Mutations in a nanobody designed against a Streptomyces phosphopantetheine-binding protein

Target sequence: MTQESATEASLTHQTLEVLLRIHREVLDTEQVRGADNFFDRGGNSLLGIQVTRRIRSEFGVRVPAKAVFAAASLQDLAAVVAAARVEGARP

Starting nanobody sequence: QVQLVESGGGLVQPGGRLRLSCAASGFTLDIALTQWYRQSPGTERELVAAITSSGSRTDYGDSVKGRFTISRDNAKTTVYLEMNSLKPEDTATYYCSAVESYDIYWGRGTQVTVSS

Backbone model:
Amino acid sequence: MTQESATEASLTHQTLEVLLRIHREVLDTEQVRGADNFFDRGGNSLLGIQVTRRIRSEFGVRVPAKAVFAAASLQDLAAVVAAARVEGARP
Amino acid sequence: QVQLVESGGGLVQPGGRLRLSCAASGFTLDIALTQWYRQSPGTERELVAAITSSGSRTDYGDSVKGRFTISRDNAKTTVYLEMNSLKPEDTATYYCSAVESYDIYWGRGTQVTVSS
């Protein structure tokens, strides 16, 4: 198990870096930043589901696709995913 | 229905101290993560600190480690940011955010100005 240490950056910041990589790969573009919106960068329902599968693969947490769709930015989504990582919880 | 209201901002001298409060109302029982962000004009929001619902984990941005402390009350309705050794570069609008059931909510912000 290889996980980046929180001592190098906050959990939310580490989560954002991984999410940026996921979105760049899923959306097939390098033009994705933390302030960007998923749909503005070419996201759709199918791609959002792919993002949730990547989140599960990378972090071991299940985040519903609605969270990907509802987040105003990847920074917001990173906070949502970080919350799931810390609590290990499902509502 | 969740509302977040920041308070405690103001003008302080370099080296000074402030305590910000983030009061949550509405669905406060399942807030999984509460965070403080800050933003200066022309910049992106920067994560300052985060605290989990249980209080078991706290995280800080590199620029504030050792100077700022995030905490919460026992009822989980208020989150605090204790800011010590304030510097002019800490000048910003500070925003509270909260994650509940995979949704993120934001307050309107409170201004902190560090100037002699």

The site combines a helical surface of the target, including D76, A79, V80, A83, V86 and E87, with the stretch S10 to T12 and a loop at R62 to P64. The nanobody, or binder, meets it with all three CDR loops and part of its framework. All structures and binding effects described here are computed, and none is measured.

Numbering runs sequentially along each chain and follows no antibody scheme. Residues belong to the binder unless assigned to the target. Each design is made from, and compared with, the best one so far, called the parent.

Design 1. L33→Y replaces a CDR1 leucine that rests against target A82 and A83. If it is engineered into this binder, the target is predicted to find it a far looser partner. No reliable pose emerges, perhaps because the larger ring does not fit against the helix as this parent sits. The starting design remains the parent.

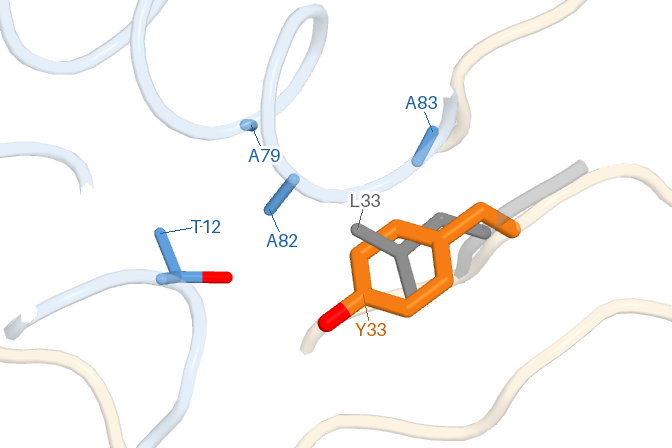
L33→Y overlaid on the parent's pose near target A79, A82 and A83, with the old side chain gray, the new one orange and target residues blue. Dashes in these pictures mark polar contacts in a single prediction; the discussion ignores those that don't recur across predictions.

Design 2. S54→D changes a CDR2 serine with no lasting target contact, and I104→L changes a CDR3 residue lying against target D76. Predicted affinity after the pair is improved, and this design becomes the parent. D54 finds no steady partner and L104 still meets target D76, but the binder shifts. A32 reaches target A83, and D59 now hydrogen-bonds to the side chain and backbone of target T12. Q35 and W106 lose their hydrogen bonds, and L33 leaves target A82. The gain may come from this reseating, which cannot be assigned to either mutation.

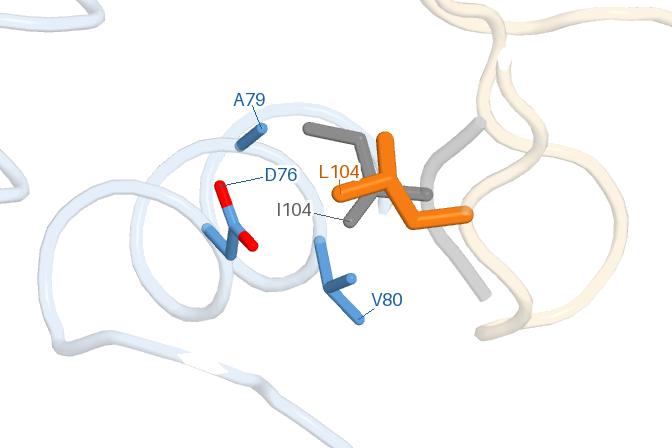
I104→L beside target D76, A79 and V80.

Design 3. D30→S removes a CDR1 carboxylate that forms a salt bridge with target R90, and T52→S trims a CDR2 threonine touching target V86. Our model estimates that the pair diminishes binding, so the parent stays. S30 has no stable contact, S52 only grazes target V86, and D59 loses its bond to the target T12 side chain. The missing charge pair is a plausible cause, though it is not tested alone.

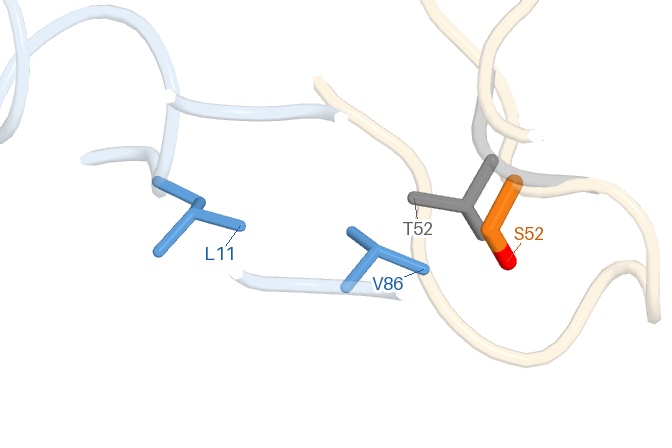
T52→S near target L11 and V86.

Design 4. A32→V enlarges a CDR1 residue next to target A83 and E87, while V99→Y enlarges a CDR3 residue nestled against target A79, V80 and A83. Carrying both, the binder is predicted to be much weaker than the parent, which is kept. The complex cannot be modelled with confidence. Target alanines let a partner come close to the helix, so added bulk at either position may hold the binder away.

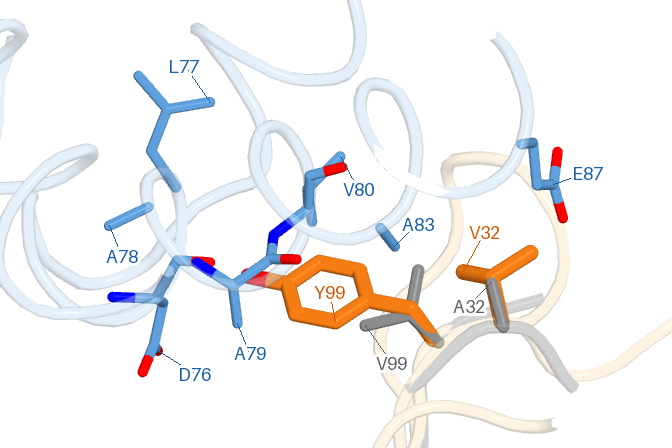
A32→V and V99→Y overlaid on the parent's pose, with target A79, V80, A83 and E87.

Design 5. D59→N neutralizes a CDR2 aspartate that touches target S10 and hydrogen-bonds to target T12. L104→I restores the original residue beside target D76. What the pair produces in the model is far weaker binding, and both are dropped. No dependable pose is found. Asparagine keeps the shape of aspartate but swaps an acceptor oxygen for a donor group, which could upset the bonds to the target; the second mutation may also contribute.

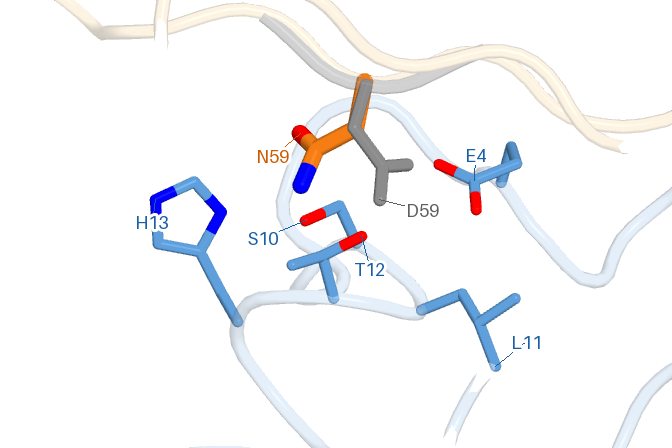
D59→N overlaid on the parent's pose near target S10, L11 and T12.

Design 6. A32→R puts a long cation where alanine meets target A83 and E87. Y102→I replaces a CDR3 tyrosine that covers target V63, P64 and V80 and hydrogen-bonds to the backbone of target R62. Computed binding after these mutations is much weaker, and the parent stands. R32 does form a salt bridge with target E87, but the pose moves and I102 ends up against target K66 and A67. The new charge pair apparently cannot make up for the displacement and the lost tyrosine contacts.

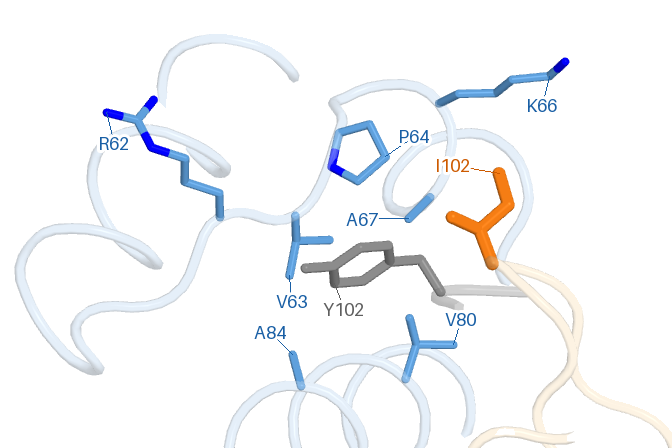
Y102→I among target R62, P64, K66, A67 and V80.

Design 7. D59→G removes the side chain that lies by target S10 and bonds to target T12. With this mutation, the target is expected to find the binder a far looser partner, so it is not retained. The model gives no trustworthy pose. Because nothing else changes, the result points to D59 as an anchor, although glycine may also loosen the binder's backbone.

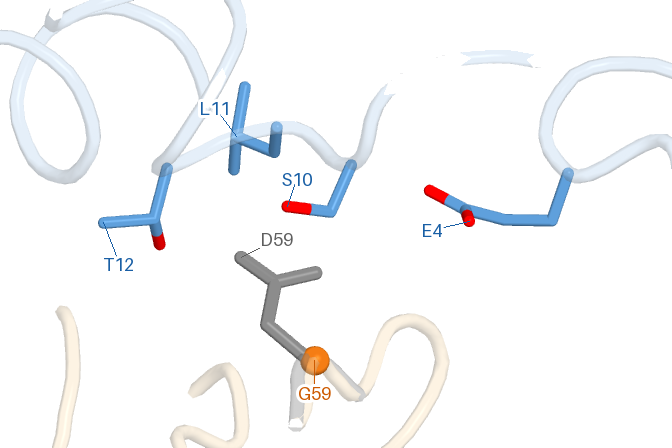
D59→G overlaid on the parent's pose near target S10, L11 and T12.

Design 8. D59→P places a rigid ring at the same point of contact with target S10 and T12. Predicted affinity is sharply reduced, and the parent is unchanged. The binder has no well-defined placement. Like glycine, proline offers no side-chain hydrogen bond, and it may distort the local backbone as well.

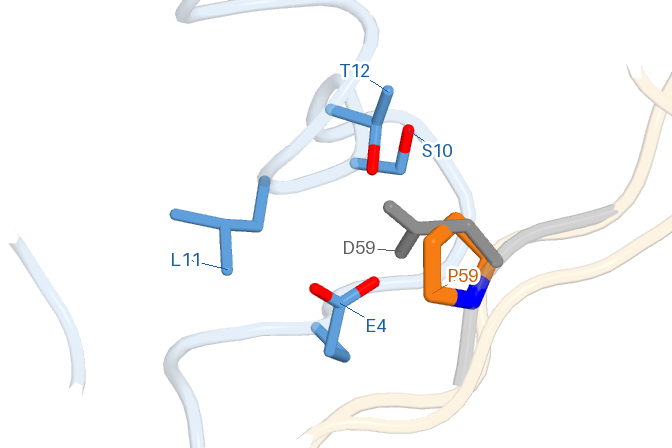
D59→P overlaid on the parent's pose near target S10, L11 and T12.

Design 9. Y102→E substitutes an acid for the ring that spans target R62 to P64 and V80. Our model estimates that this greatly diminishes binding, and the tyrosine is kept. No credible pose results. Despite the nearby target arginine, the contact surface is mostly valine and proline, which probably need nonpolar cover that a carboxylate cannot supply.

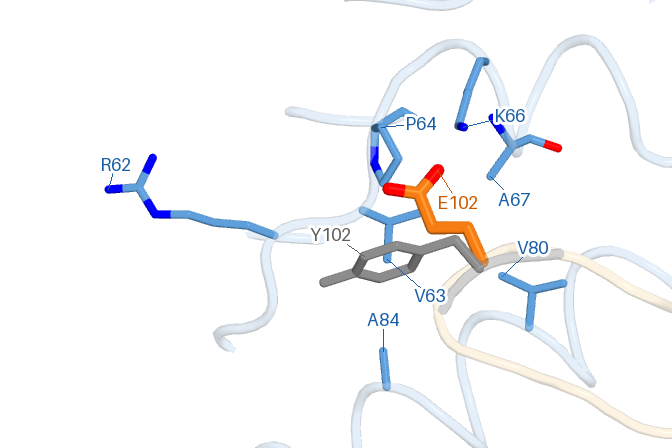
Y102→E overlaid on the parent's pose, with target R62, V63, P64 and V80.

Design 10. Q35→T shortens a CDR1 residue that only brushes target T12 and A79. R57→F replaces a CDR2 arginine that pairs with target E4 and leans on target L11. Carrying these, the binder is predicted to be much weaker than the parent, and neither goes forward. Its position on the target is unresolved. Phenylalanine could suit a leucine but cannot form the salt bridge, which may explain part of the loss.

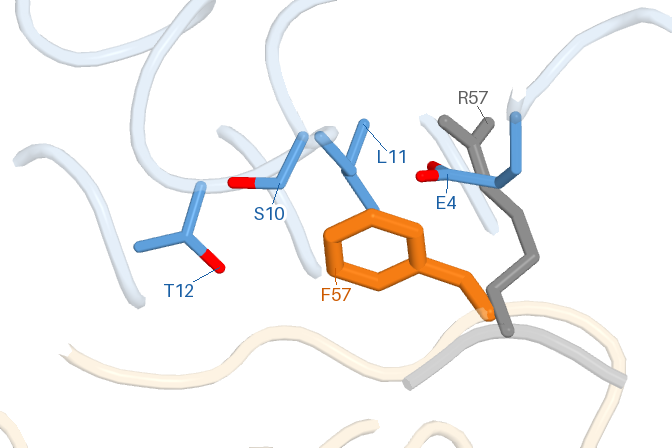
R57→F overlaid on the parent's pose near target E4 and L11.

Design 11. D59→E lengthens the acid bonded to target T12, and L104→D puts a carboxylate where leucine meets target D76. The modelled result is far weaker binding, so the parent stays. No reliable pose is obtained. Glutamate may overshoot the hydrogen-bond geometry, and D104 would face a like charge, but the two effects cannot be separated.

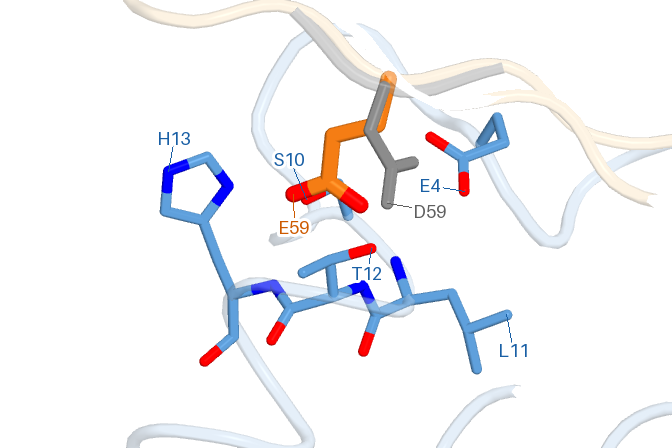
D59→E overlaid on the parent's pose near target S10, T12 and H13.

Design 12. A32→E changes the alanine adjoining target A83 and E87, and T58→V changes a CDR2 residue without a regular target contact. Binding after the pair is predicted to be much weaker, and both are discarded. The model settles on no pose. Repulsion from target E87 is possible, but valine and arginine at position 32 also appear in much weaker designs, so size may be the shared problem. Each comes with a second mutation, leaving this uncertain.

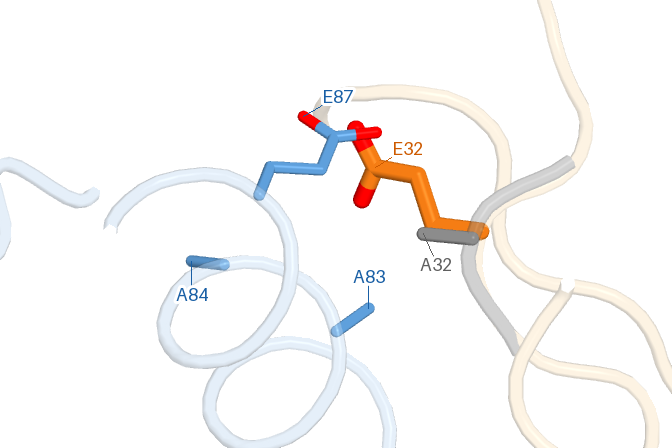
A32→E overlaid on the parent's pose near target A83, A84 and E87.

Design 13. L33→Y is now made in design 2, where the leucine touches target A79 and A83. If it is engineered into this binder, the target is predicted to find it a tighter partner, and the design becomes the parent. Y33 stretches along target A83, V86 and E87, while A32 loses its contacts. R45 gains a salt bridge with target D76, and hydrogen bonds form from Q35 to target T12 and from S53 to target E87. The contrast with design 1 suggests that the pose adopted in design 2 gives the ring room.

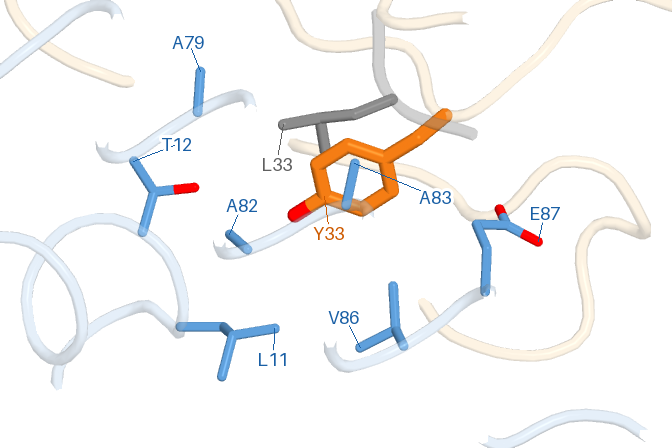
L33→Y beside target A79, A83, V86 and E87.

Design 14. T28→D and I31→K add charges at CDR1 positions with no persistent target contact, and T52→S trims the threonine touching target V86. Computed affinity is improved, and all three pass into the new parent. D28 and K31 remain unengaged, and S52 just skims target V86 and E87. D59 gains contact with target L11, while Q35 loses its hydrogen bond. These contacts do not explain the gain, though T52→S, also present in design 3, is evidently acceptable here.

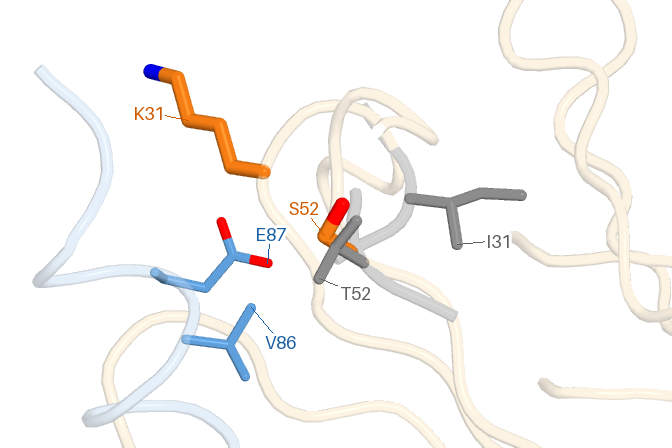
T52→S and I31→K, with target V86 and E87.

Design 15. D54→S removes an aspartate that in this parent forms a salt bridge with target R90. Y102→L replaces the ring on target R62 to P64 and V80. Our model estimates that the pair diminishes binding, so design 14 remains the parent. S54 has no steady contact. L102 holds target P64 and V80 but loses target V63 and the bond to the target R62 backbone. Either loss could account for the decline.

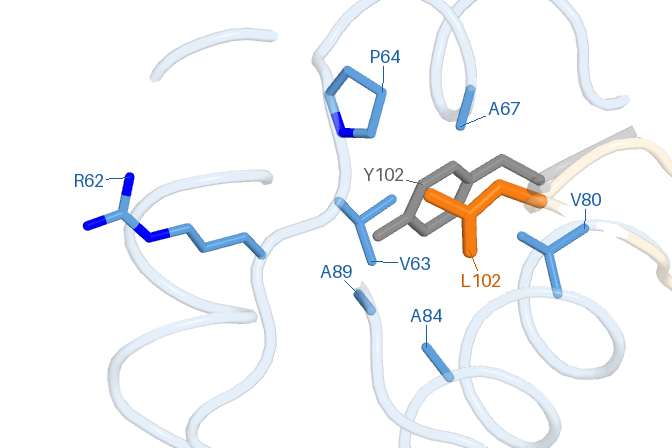
Y102→L among target R62, V63, P64 and V80.

Design 16. S101→N alters a CDR3 serine with no consistent target contact. Carrying it, the binder is predicted to be about as strong as the parent, which is retained. N101 is equally unengaged, although L47 picks up a contact with target T12. The position probably lies too far from the target for this polar exchange to matter.

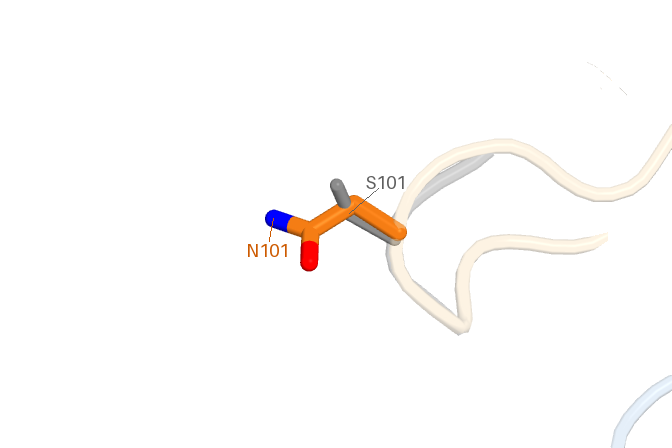
S101→N, with no target residue close enough to draw.

Design 17. Y33→L restores leucine where the ring lies along target A83, V86 and E87. What this produces in the model is weaker binding, so tyrosine stays. L33 reaches target A83 and V86 but not target E87, and D59 loses contact with target L11. Together with design 13, this suggests that the longer aromatic side chain covers the helix better in this pose.

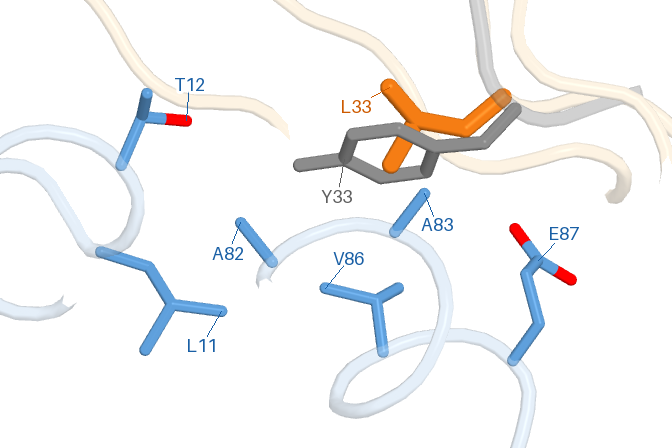
Y33→L beside target A83, V86 and E87.

Design 18. D103→T changes a CDR3 residue with no stable target contact, and L104→I changes the one against target D76. Predicted binding after the pair is about the same, and the parent is kept. T103 stays free, I104 still meets target D76, and Y33, V99 and W106 gain contacts without evident benefit. Either isomer seems to fit at 104, which points toward D59→N as the likelier liability in design 5, though the parents differ.

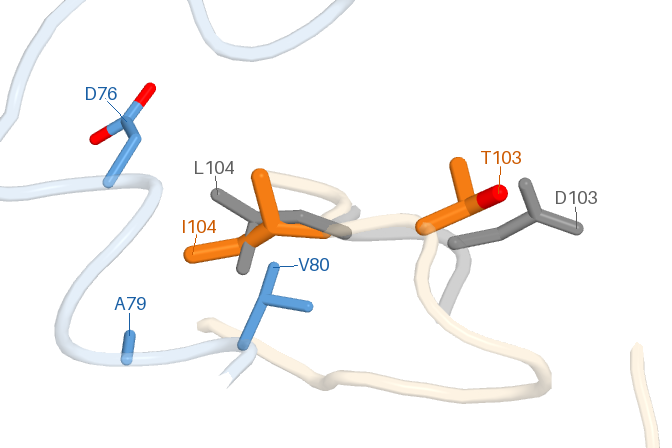
D103→T and L104→I, with target D76, A79 and V80.

Design 19. D54→I replaces the salt-bridge partner of target R90, and Y102→V shrinks the residue covering target R62 to P64 and V80. With both, the target is expected to find the binder a looser partner, and neither is adopted. I54 makes no lasting contact, and V102 keeps only target P64 and V80. Q35 and Y37 gain contacts, but R45 loses its salt bridge. As in design 15, the lost charge pair and the smaller side chain at 102 are both plausible causes.

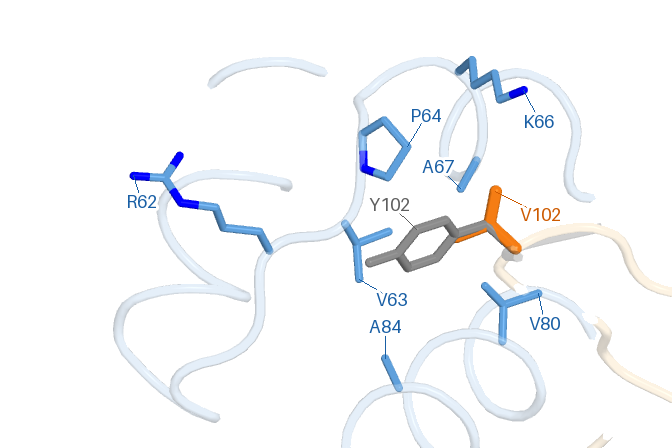
Y102→V among target R62, V63, P64 and V80.

The best design overall is design 14, which carries T28→D, I31→K, L33→Y, T52→S, S54→D and I104→L. It has a confidently modelled interface and is predicted to bind far better than the starting nanobody.

Final sequence: QVQLVESGGGLVQPGGRLRLSCAASGFDLDKAYTQWYRQSPGTERELVAAISSDGSRTDYGDSVKGRFTISRDNAKTTVYLEMNSLKPEDTATYYCSAVESYDLYWGRGTQVTVSS

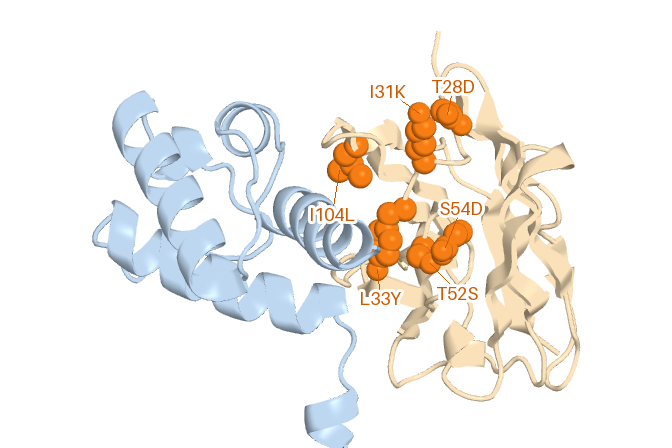
The final complex, with the target pale blue, the binder pale orange and the side chains that differ from the start shown as orange spheres.

Against this target, the predictions favor nonpolar cover of the helical surface, bordered by well-placed polar groups. Single mutations give the clearest support to three positions. Aspartate at 59 engages target S10 to T12, bonding to the target L11 backbone in the final model. Tyrosine at 102 covers target V63, P64 and V80 and bonds to the target R62 backbone. Tyrosine at 33 spans target A83, V86 and E87, but is favored only once the mutations of design 2 are present.

With less direct support, the predictions favor a compact valine at 99 against target V80 and A83, leucine or isoleucine at 104, and an acid within reach of target R90, finally supplied by D54. R45 pairs with target D76, S53 hydrogen-bonds to target E87, and R57 rests on target V86. Positions 101 and 103 appear tolerant of the polar exchanges tried.

The predictions argue against replacing D59 or putting an acid at 102. From paired mutations, they also caution against smaller aliphatic residues at 102, added bulk at 32 or 99, phenylalanine at 57, and acids facing target D76 or E87.